# Mutations in an antibody Fv directed at vaccinia virus protein K3

The surface of vaccinia virus protein K3 covered by this antibody Fv spanned several β-strands, a short helical segment and the adjoining loops. It combined exposed aromatic side chains with many basic residues and a few acidic ones.

Target sequence: MLAFCYSLPNAGDVIKGRVYEKDYALYIYLFDYPHSEAILAESVKMHMDRYVEYRDKLVGKTVKVKVIRVDYTKGYIDVNYKRMCRHQ

Starting Fv: VH: QVQLVQSGAEVKKPGASVKVSCKASGYTFLYSTMNWVRQAPRQGLEWMGMIVPYSGYTRYAQKFKDRVTMTRDTSTSTVYMELSSLRSEDTAVYYCARDYPTDEGDLMDYWGQGTLVTVSS VL: DIVMTQTPLSLSVTPGQPASISCRSSESLLGDDGDNYLYWYLHKPGQPPQLLIYLASNRYSGVPDRFSGSGSGTDFTLKISRVEAEDVGVYYCMQGLLSPKTFGGGTKVEIK

The two are predicted to dock like this:
């Protein structure tokens, strides 16, 4: 069996998920990749004041994220938040 | 057809705890955030907190932080809200309400039928 | 926490006449995506709250077109062009921009 046997996104993909907090970092439950672990890379190492504002804005919401890096062995995914545009 | 079915009405004495359940069906349970909102008699709606069913992550309004616990059971698509150290002002109807992704954003569109909790001596 | 203030506290409306409810937030509800995270709910006696308007101005599925929402930033309005008997209840605005979600105090609408 391959090191990670579930489908994974590719770097550069823009995908949707729901934000939650774990250990003072923001994670995403990716709707199309439920077995992966995705972290909002930009939430790591944020200054606490900015982190709290960022968390309070995003936690519990559905967001679009851009895939930055994928660990195809462990299924760990680094993503960045991508602003959603709902009006044209 | 989306349904949120809550447990039945409860009568409690001050100092006791209550645990209300909310069973979801008709949609992908893990995609939602589940909110709990209450309404005391002749009062407005009050958000108590939420749970993300995938991870079990919770966030509570500061007013309830020390007394409320929200949990879920993903195998039964059920969330629970437990409120401890009950007081008479906790008499209210308690609602669960999903917050679910659509193409037009997250919508808090389906609510449970409500659970009356009465706290009296 | 974002404070939501509704006016008036109650309305008594002749059937067929318009009604207007104001909601003000202590902070802008305009998100980074250009949407205002303001929601309107109707709570009828004996029923759970029902969603009327999402993101300030969008009618939820099945909501009659006599309901409309408008506003941006901190000032929002719900209008009912012709009030009907089935519209009786308490109307709430809610902000969904920041956790925790917060509701206005409600506006009771009655038929006179």
């Amino acid at each position: 069996m391959l090191a990670f046997c579930y489908s994974l996104p590719n770097a550069g993909d823009v995908i949707k998920g729901r934000v939650y907090e774990k250990d003072y970092a923001l994670y995403i439950y990716l709707f199309d990749y439920p077995h992966s672990e995705a972290i909002l890379a930009e939430s790591v190492k944020m200054h606490m004041d900015r982190y709290v504002e960022y968390r309070d804005k995003l936690v519990g919401k559905t967001v679009k994220v851009k895939v930055i890096r994928v660990d195809y062995t462990k299924g760990y995914i680094d993503v960045n938040y991508k602003r959603m545009c709902r009006h044209q | 057809q989306v349904q949120l079915v809550q447990s039945g009405a409860e009568v409690k004495k001050p100092g006791a705890s209550v645990k209300v359940s909310c069973k979801a069906s008709g949609y992908t349970f893990l995609y939602s955030t589940m909110n709990w909102v209450r309404q005391a008699p002749r009062q407005g709606l009050e958000w108590m907190g939420m749970i993300v069913p995938y991870s079990g992550y919770t966030r509570y309004a500061q007013k309830f932080k020390d007394r409320v616990t929200m949990t879920r059971d993903t195998s039964t698509s059920t969330v629970y809200m437990e409120l401890s150290s009950l007081r008479s002002e906790d008499t209210a109807v308690y609602y669960c309400a999903r917050d679910y992704p659509t193409d037009e954003g997250d919508l808090m569109d389906y609510w449970g039928q409500g659970t009356l909790v009465t706290v009296s001596s | 926490d974002i404070v939501m203030t509704q006016t008036p506290l109650s309305l008594s409306v002749t059937p067929g006449q318009p009604a207007s409810i104001s909601c003000r937030s202590s902070e802008s509800l305009l998100g980074d995506d250009g949407d205002n995270y303001l929601y309107w709910y109707l709570h009828k006696p004996g029923q759970p709250p029902q969603l009327l308007i999402y993101l300030a101005s969008n009618r939820y599925s099945g909501v009659p077109d006599r309901f409309s929402g408008s506003g941006s930033g901190t000032d929002f309005t719900l209008k009912i062009s012709r009030v009907e008997a089935e519209d009786v209840g308490v109307y709430y605005c809610m902000q969904g921009l920041l956790s925790p979600k917060t509701f206005g105090g409600g506006t009771k609408v009655e038929i006179k």

All structures and binding outcomes described here were computed rather than measured. Each candidate was built from, and compared with, the working design, the best design up to that point. Binder residues are labelled heavy or light and numbered sequentially along each chain; residues without a chain label belong to the target.

## Heavy D106T/light L98R

This variant was predicted to bind far more weakly than the working design and was discarded. Heavy D106, in CDR-H3, had formed a salt bridge with R18 and hydrogen bonds with T62, while light L98, in CDR-L3, had rested against D56 and K57. The candidate could not be placed reliably on the target. Adding net positive charge against a basic surface was a plausible cause, although neither mutation was isolated.

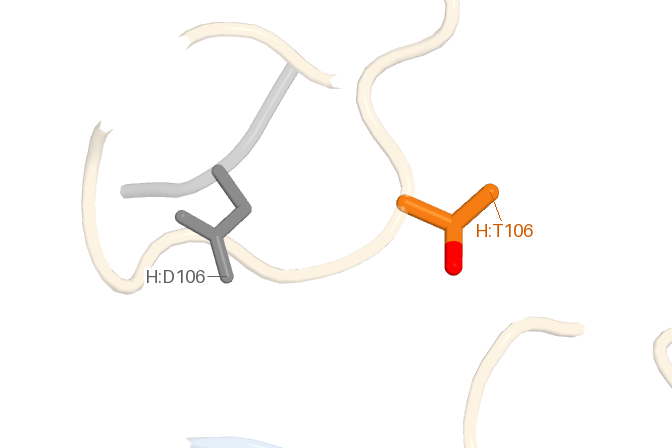
Heavy D106T, with the previous binder superposed on the new pose, the old side chain gray and the new one orange; target residues, blue in close-ups, are too distant to appear here. Throughout, dashed lines are the polar contacts of just the one model drawn; a bond that most other predictions lack is treated as absent in the text.

## Heavy Y31R/Y54F

If tested, this candidate would be expected to come out ahead of the working design, and both mutations were kept. In CDR-H1, heavy R31 retained the tyrosine's contacts with R18 and F31 and exchanged packing against Y29 for a salt bridge with target D32. In CDR-H2, heavy F54 still lay against Y20 and Y29 but, lacking the hydroxyl, lost a hydrogen bond to the P34 backbone. Heavy S32 replaced heavy D99 as a backbone partner of R18. Either the new charge pair or the less polar ring may have helped.

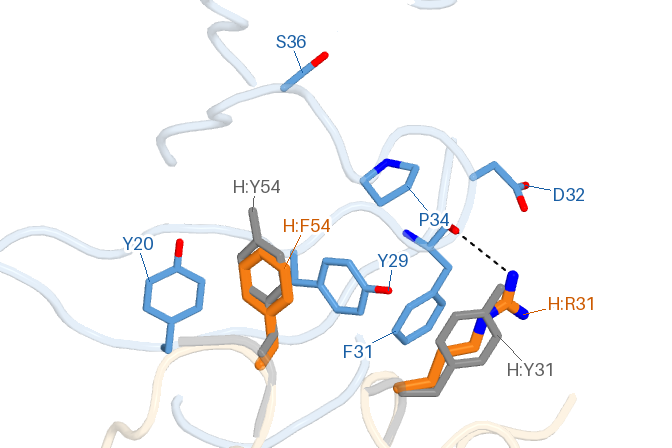
Heavy Y31R/Y54F with target Y20, Y29, F31, D32 and P34.

## Heavy F54L/D103W

Once these mutations were introduced, the modelled interaction weakened sharply, and neither was kept. Heavy F54 had covered Y20 and Y29, and heavy D103, in CDR-H3, had paired with K16. No dependable binding geometry emerged, so the effect of removing the ring could not be separated from that of replacing an acid with a bulky indole.

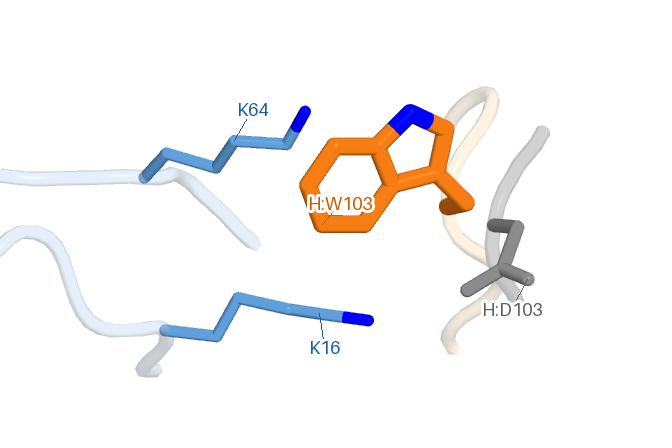
Heavy D103W with target K16 and K64.

## Heavy V52Q/light L98R

Much weaker binding was predicted for this variant, which was set aside. Heavy V52, in CDR-H2, had touched both R18 and Y20, whereas glutamine reached only Y20. Light R98 stayed against D56 and K57 and added a salt bridge with E53, and heavy D99 gained one with R18. However, CDR-H1 loosened: heavy L30 left Y29, and heavy R31 lost its bonds to target D32 and the F31 backbone. The new charge pairs apparently did not compensate for this, or for a polar side chain in a hydrophobic position.

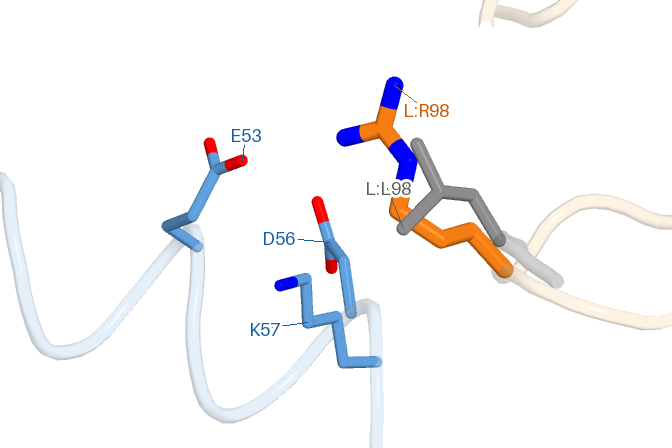
Light L98R with target E53, D56 and K57.

## Heavy E104D/light L55Q

This candidate was expected to finish slightly ahead of the working design and replaced it. Heavy E104, in CDR-H3, and light L55, in CDR-L2, had only grazed R86, and neither replacement made a persistent target contact. Heavy D103 also lost its salt bridge with K16. The contacts did not explain the small gain.

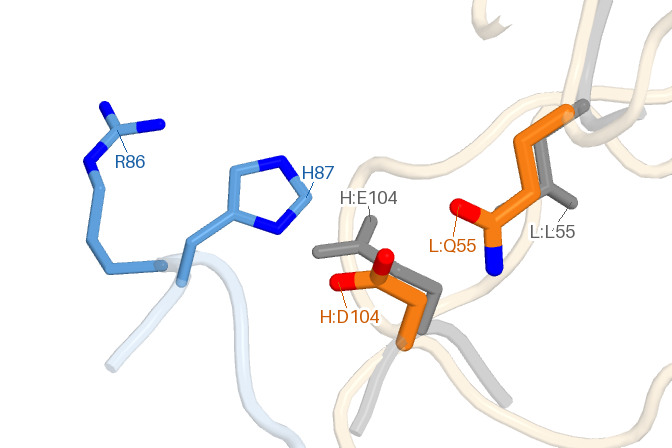
Heavy E104D/light L55Q with target R86 and H87.

## Light D32S/L98K

With these mutations in place, predicted binding fell steeply, and the working design was retained. Light D32, in CDR-L1, had lain against R83, and light L98 against D56 and K57. The candidate's placement was uncertain. As with heavy D106T/light L98R, an acid was removed and a base added, which probably suited the positively charged surface poorly.

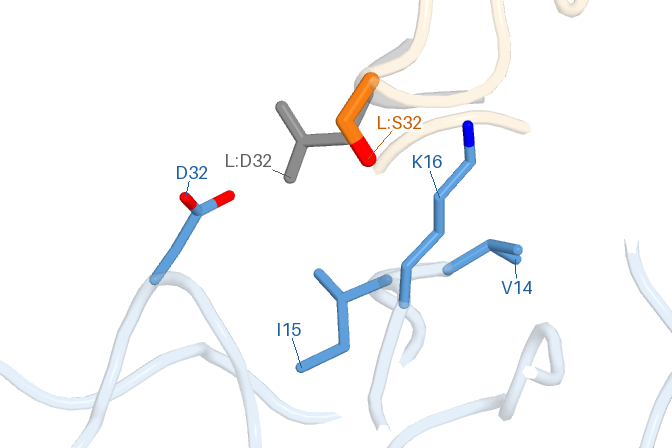
Light D32S, with the previous binder superposed on the new pose, beside target V14, I15, K16 and D32.

## Heavy R31E/S55A

This variant was predicted to bind slightly more strongly and became the working design. Heavy E31 kept its backbone hydrogen bond to R18 and its packing against F31, but gave up the salt bridge with target D32 and the hydrogen bond to the F31 backbone. Heavy A55, in CDR-H2, contacted Y20 as serine had, and light D32 regained a salt bridge with K57 seen in the starting design. Tolerance of the charge reversal suggested that the arginine's salt bridge had been dispensable.

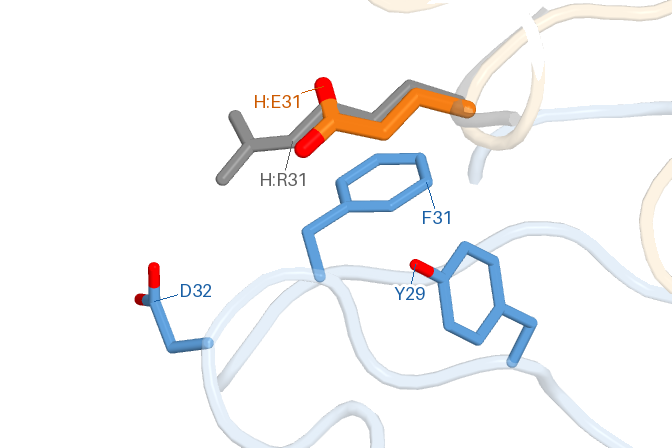
Heavy R31E with target Y29, F31 and D32.

## Light D32L/Y37W

In a binding test, this pair would be expected to fall behind the working design, and it was dropped. Light L32 remained against K57 and Y81 and exchanged R83 for L58, but could not form the salt bridge with K57. Light W37 packed against K61, which the tyrosine had scarcely reached, and CDR-H3 gained contacts with K16, K61 and R86. The added contacts may have been worth less than an acid among these basic residues.

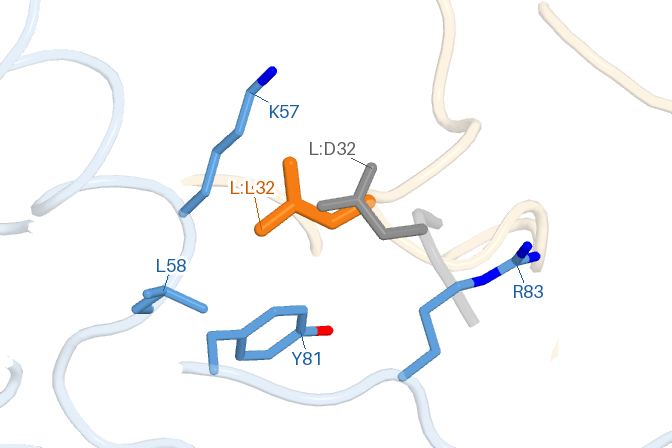
Light D32L with target K57, L58, Y81 and R83.

## Heavy E31L/S32Y

Introducing these mutations greatly weakened the computed interaction, and they were not carried forward. Both original CDR-H1 residues had bonded to R18 through their backbones, and heavy E31 had also touched F31. No reliable complex was obtained. A tyrosine in place of the small serine could have distorted the loop beside R18, although it was not tested alone.

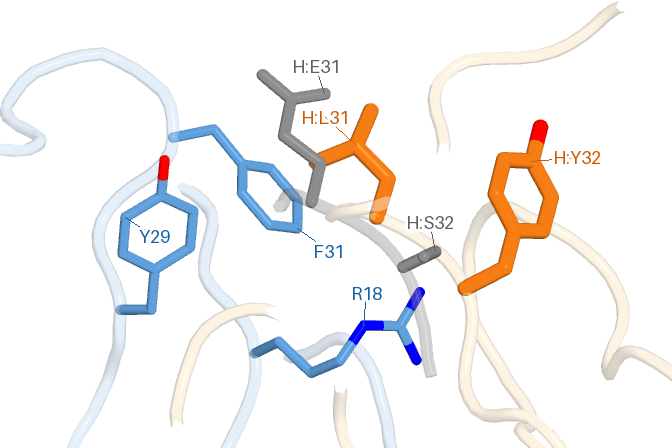
Heavy E31L/S32Y with target R18, Y29 and F31.

## Heavy T33Y/F54W

This variant was predicted to bind far less well than the working design and was rejected. Heavy T33, in CDR-H1, had packed against R18 and hydrogen-bonded to both R18 and the G60 backbone, while heavy F54 had met Y20 and Y29. Both replacements were larger, making crowding a reasonable inference, but the modelled arrangement was too uncertain to confirm it.

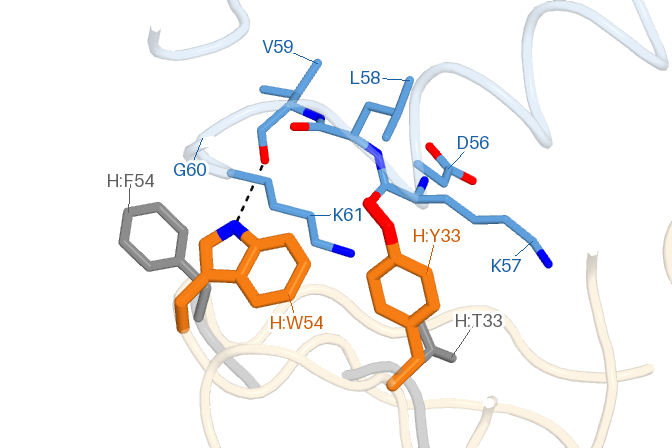
Heavy T33Y/F54W, with the previous binder superposed on the new pose, beside target D56 through K61.

## Heavy D104Y/D106N

If tested, this candidate would be expected to trail the working design by a wide margin, and it was not kept. Heavy position 104 lacked a stable target contact with either side chain. Heavy N106 preserved the hydrogen bonds to T62 but reduced the R18 salt bridge to a hydrogen bond. Heavy S32 and T33 lost contacts with R18 as heavy D99 gained one, and the light D32 salt bridge with K57 broke. Because asparagine nearly matches aspartate in shape, the lost charge was the likeliest explanation, though the tyrosine may have contributed.

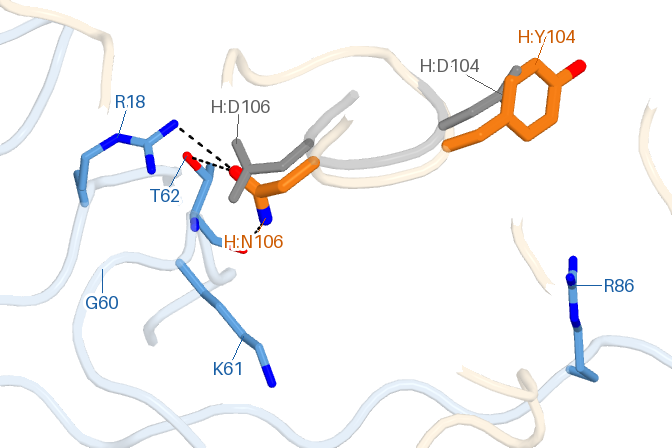
Heavy D104Y/D106N with target R18, K61, T62 and R86.

## Heavy E31I/D103E

After these mutations, predicted binding remained essentially unaltered, and the working design stood. Heavy I31 kept the contacts with R18 and F31 and added packing against Y29, while heavy E103 stayed at the fringe of K16. Light D32 lost its K57 salt bridge and R83 contact, whereas light D33 and heavy D104 engaged R86. The gains and losses may have cancelled.

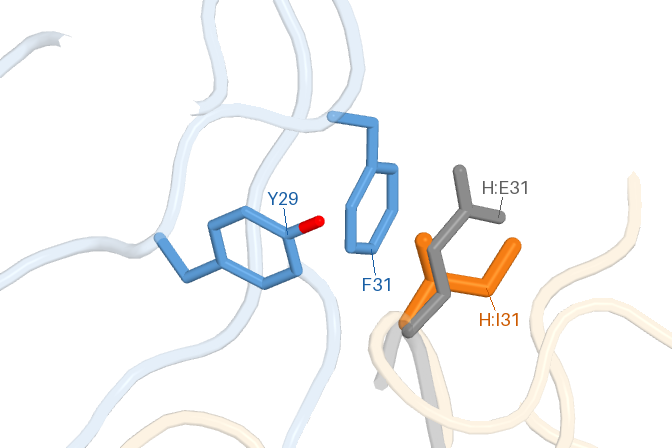
Heavy E31I with target Y29 and F31.

## Heavy E31Y/F54I

Slightly weaker binding was predicted for this variant, and it was not adopted. The restored heavy Y31 reached Y29 as well as R18 and F31, but heavy I54 held only Y29 and lost Y20. Elsewhere, packing was gained at G60 and K61, while heavy S32 released R18 and light D32 released R83. A branched aliphatic side chain seemed to span the target tyrosines less well than a flat ring, at modest cost in this combination.

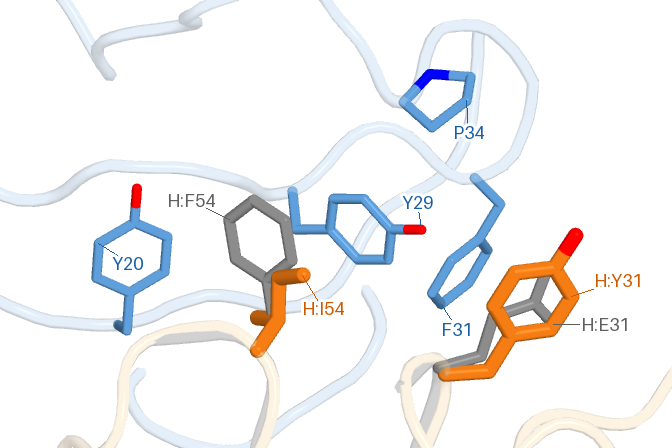
Heavy E31Y/F54I with target Y20, Y29, F31 and P34.

## Heavy L30I/R59Q

This candidate was expected to come out level with the working design, which was left unchanged. Heavy I30, in CDR-H1, made firmer contact with Y29. In CDR-H2, heavy Q59 replaced a salt bridge to D56 with a hydrogen bond and lost V59, but also removed a positive charge close to R55. Heavy Y57 lost its hydrogen bond to E21 and light D32 its K57 salt bridge, while light L98 and S99 settled against D56. Reduced repulsion and new packing plausibly offset the losses.

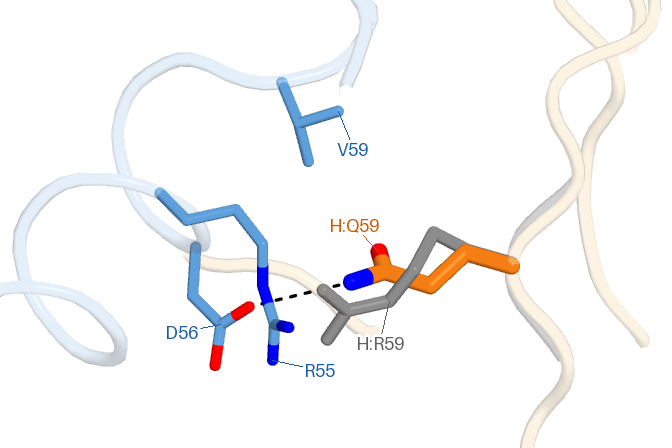
Heavy R59Q with target R55, D56 and V59.

## Heavy A55W/light G34D

Once this pair was introduced, the modelled interaction became far weaker, and the candidate was discarded. Heavy A55 had sat against Y20, and light G34, in CDR-L1, had only brushed M84 and R86. No trustworthy orientation was found. Tryptophan may have overfilled a site that accepted serine and alanine, or the light-chain loop may have needed glycine's flexibility.

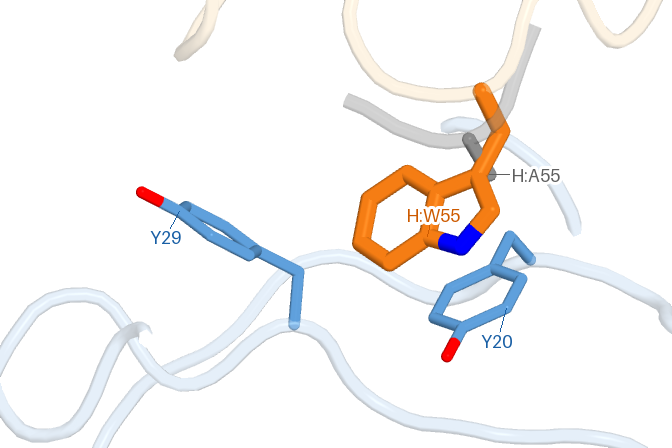
Heavy A55W with target Y20 and Y29.

## Heavy Y100W/light D32Q

This variant was predicted to bind more weakly than the working design and was not retained. Heavy position 100, in CDR-H3, made only marginal contact with R18 with either ring. Light Q32 stayed against R83 and added a backbone hydrogen bond to it, but lost Y81 and K57, including the salt bridge. New CDR-H3 contacts with K16, K61 and R86 apparently did not compensate, again suggesting a preference for an acid at light position 32.

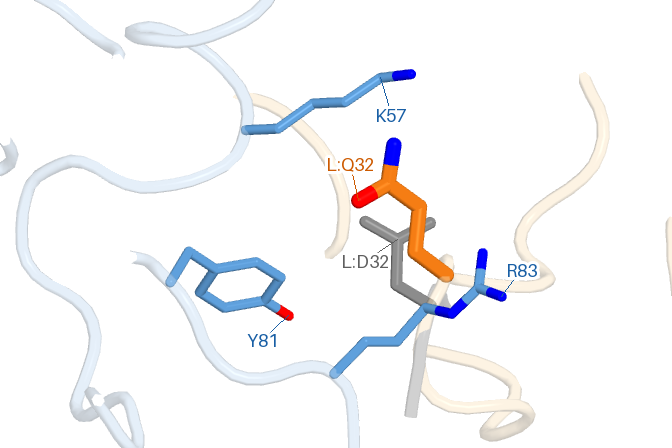
Light D32Q with target K57, Y81 and R83.

## Heavy Y31E/Y54F/S55A/E104D with light L55Q

The best design overall carried these mutations, with heavy position 31 having passed through arginine. It was predicted to bind far better than the starting Fv, and its interface was modelled with confidence.

Final Fv: VH: QVQLVQSGAEVKKPGASVKVSCKASGYTFLESTMNWVRQAPRQGLEWMGMIVPFAGYTRYAQKFKDRVTMTRDTSTSTVYMELSSLRSEDTAVYYCARDYPTDDGDLMDYWGQGTLVTVSS VL: DIVMTQTPLSLSVTPGQPASISCRSSESLLGDDGDNYLYWYLHKPGQPPQLLIYQASNRYSGVPDRFSGSGSGTDFTLKISRVEAEDVGVYYCMQGLLSPKTFGGGTKVEIK

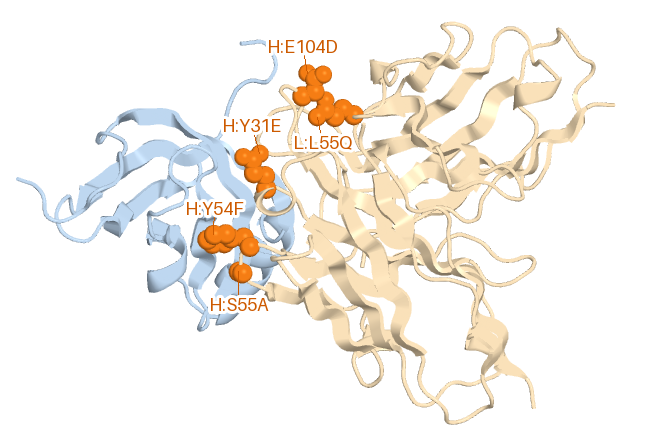
The final complex, with the target pale blue, the binder pale orange and side chains that differ from the start shown as orange spheres.

## What the predictions favored

The predictions favored a binder that surrounded R18 with an aspartate at heavy 106, a threonine at heavy 33, a valine at heavy 52 and the backbones of heavy 31 and a small heavy 32. The side chain at heavy 31 was permissive, accepting acidic, basic and hydrophobic residues. Target Y20 and Y29 were best served by phenylalanine at heavy 54, flanked by a small residue at heavy 55 and by heavy Y57, which joined heavy M50 against V59.

On the light chain, the favored arrangement placed aspartates at 32 and 35 against K57 and R86. The backbone of light 96, 97 and 99 bonded to K61 and D56, with a leucine at light 98 resting on K57.

Because mutations were always paired, these single-position preferences remained inferences. Within that limit, the predictions argued against removing the acids at heavy 106 or light 32, placing a base at light 98, or introducing bulky aromatics at heavy 32, 33 or 55.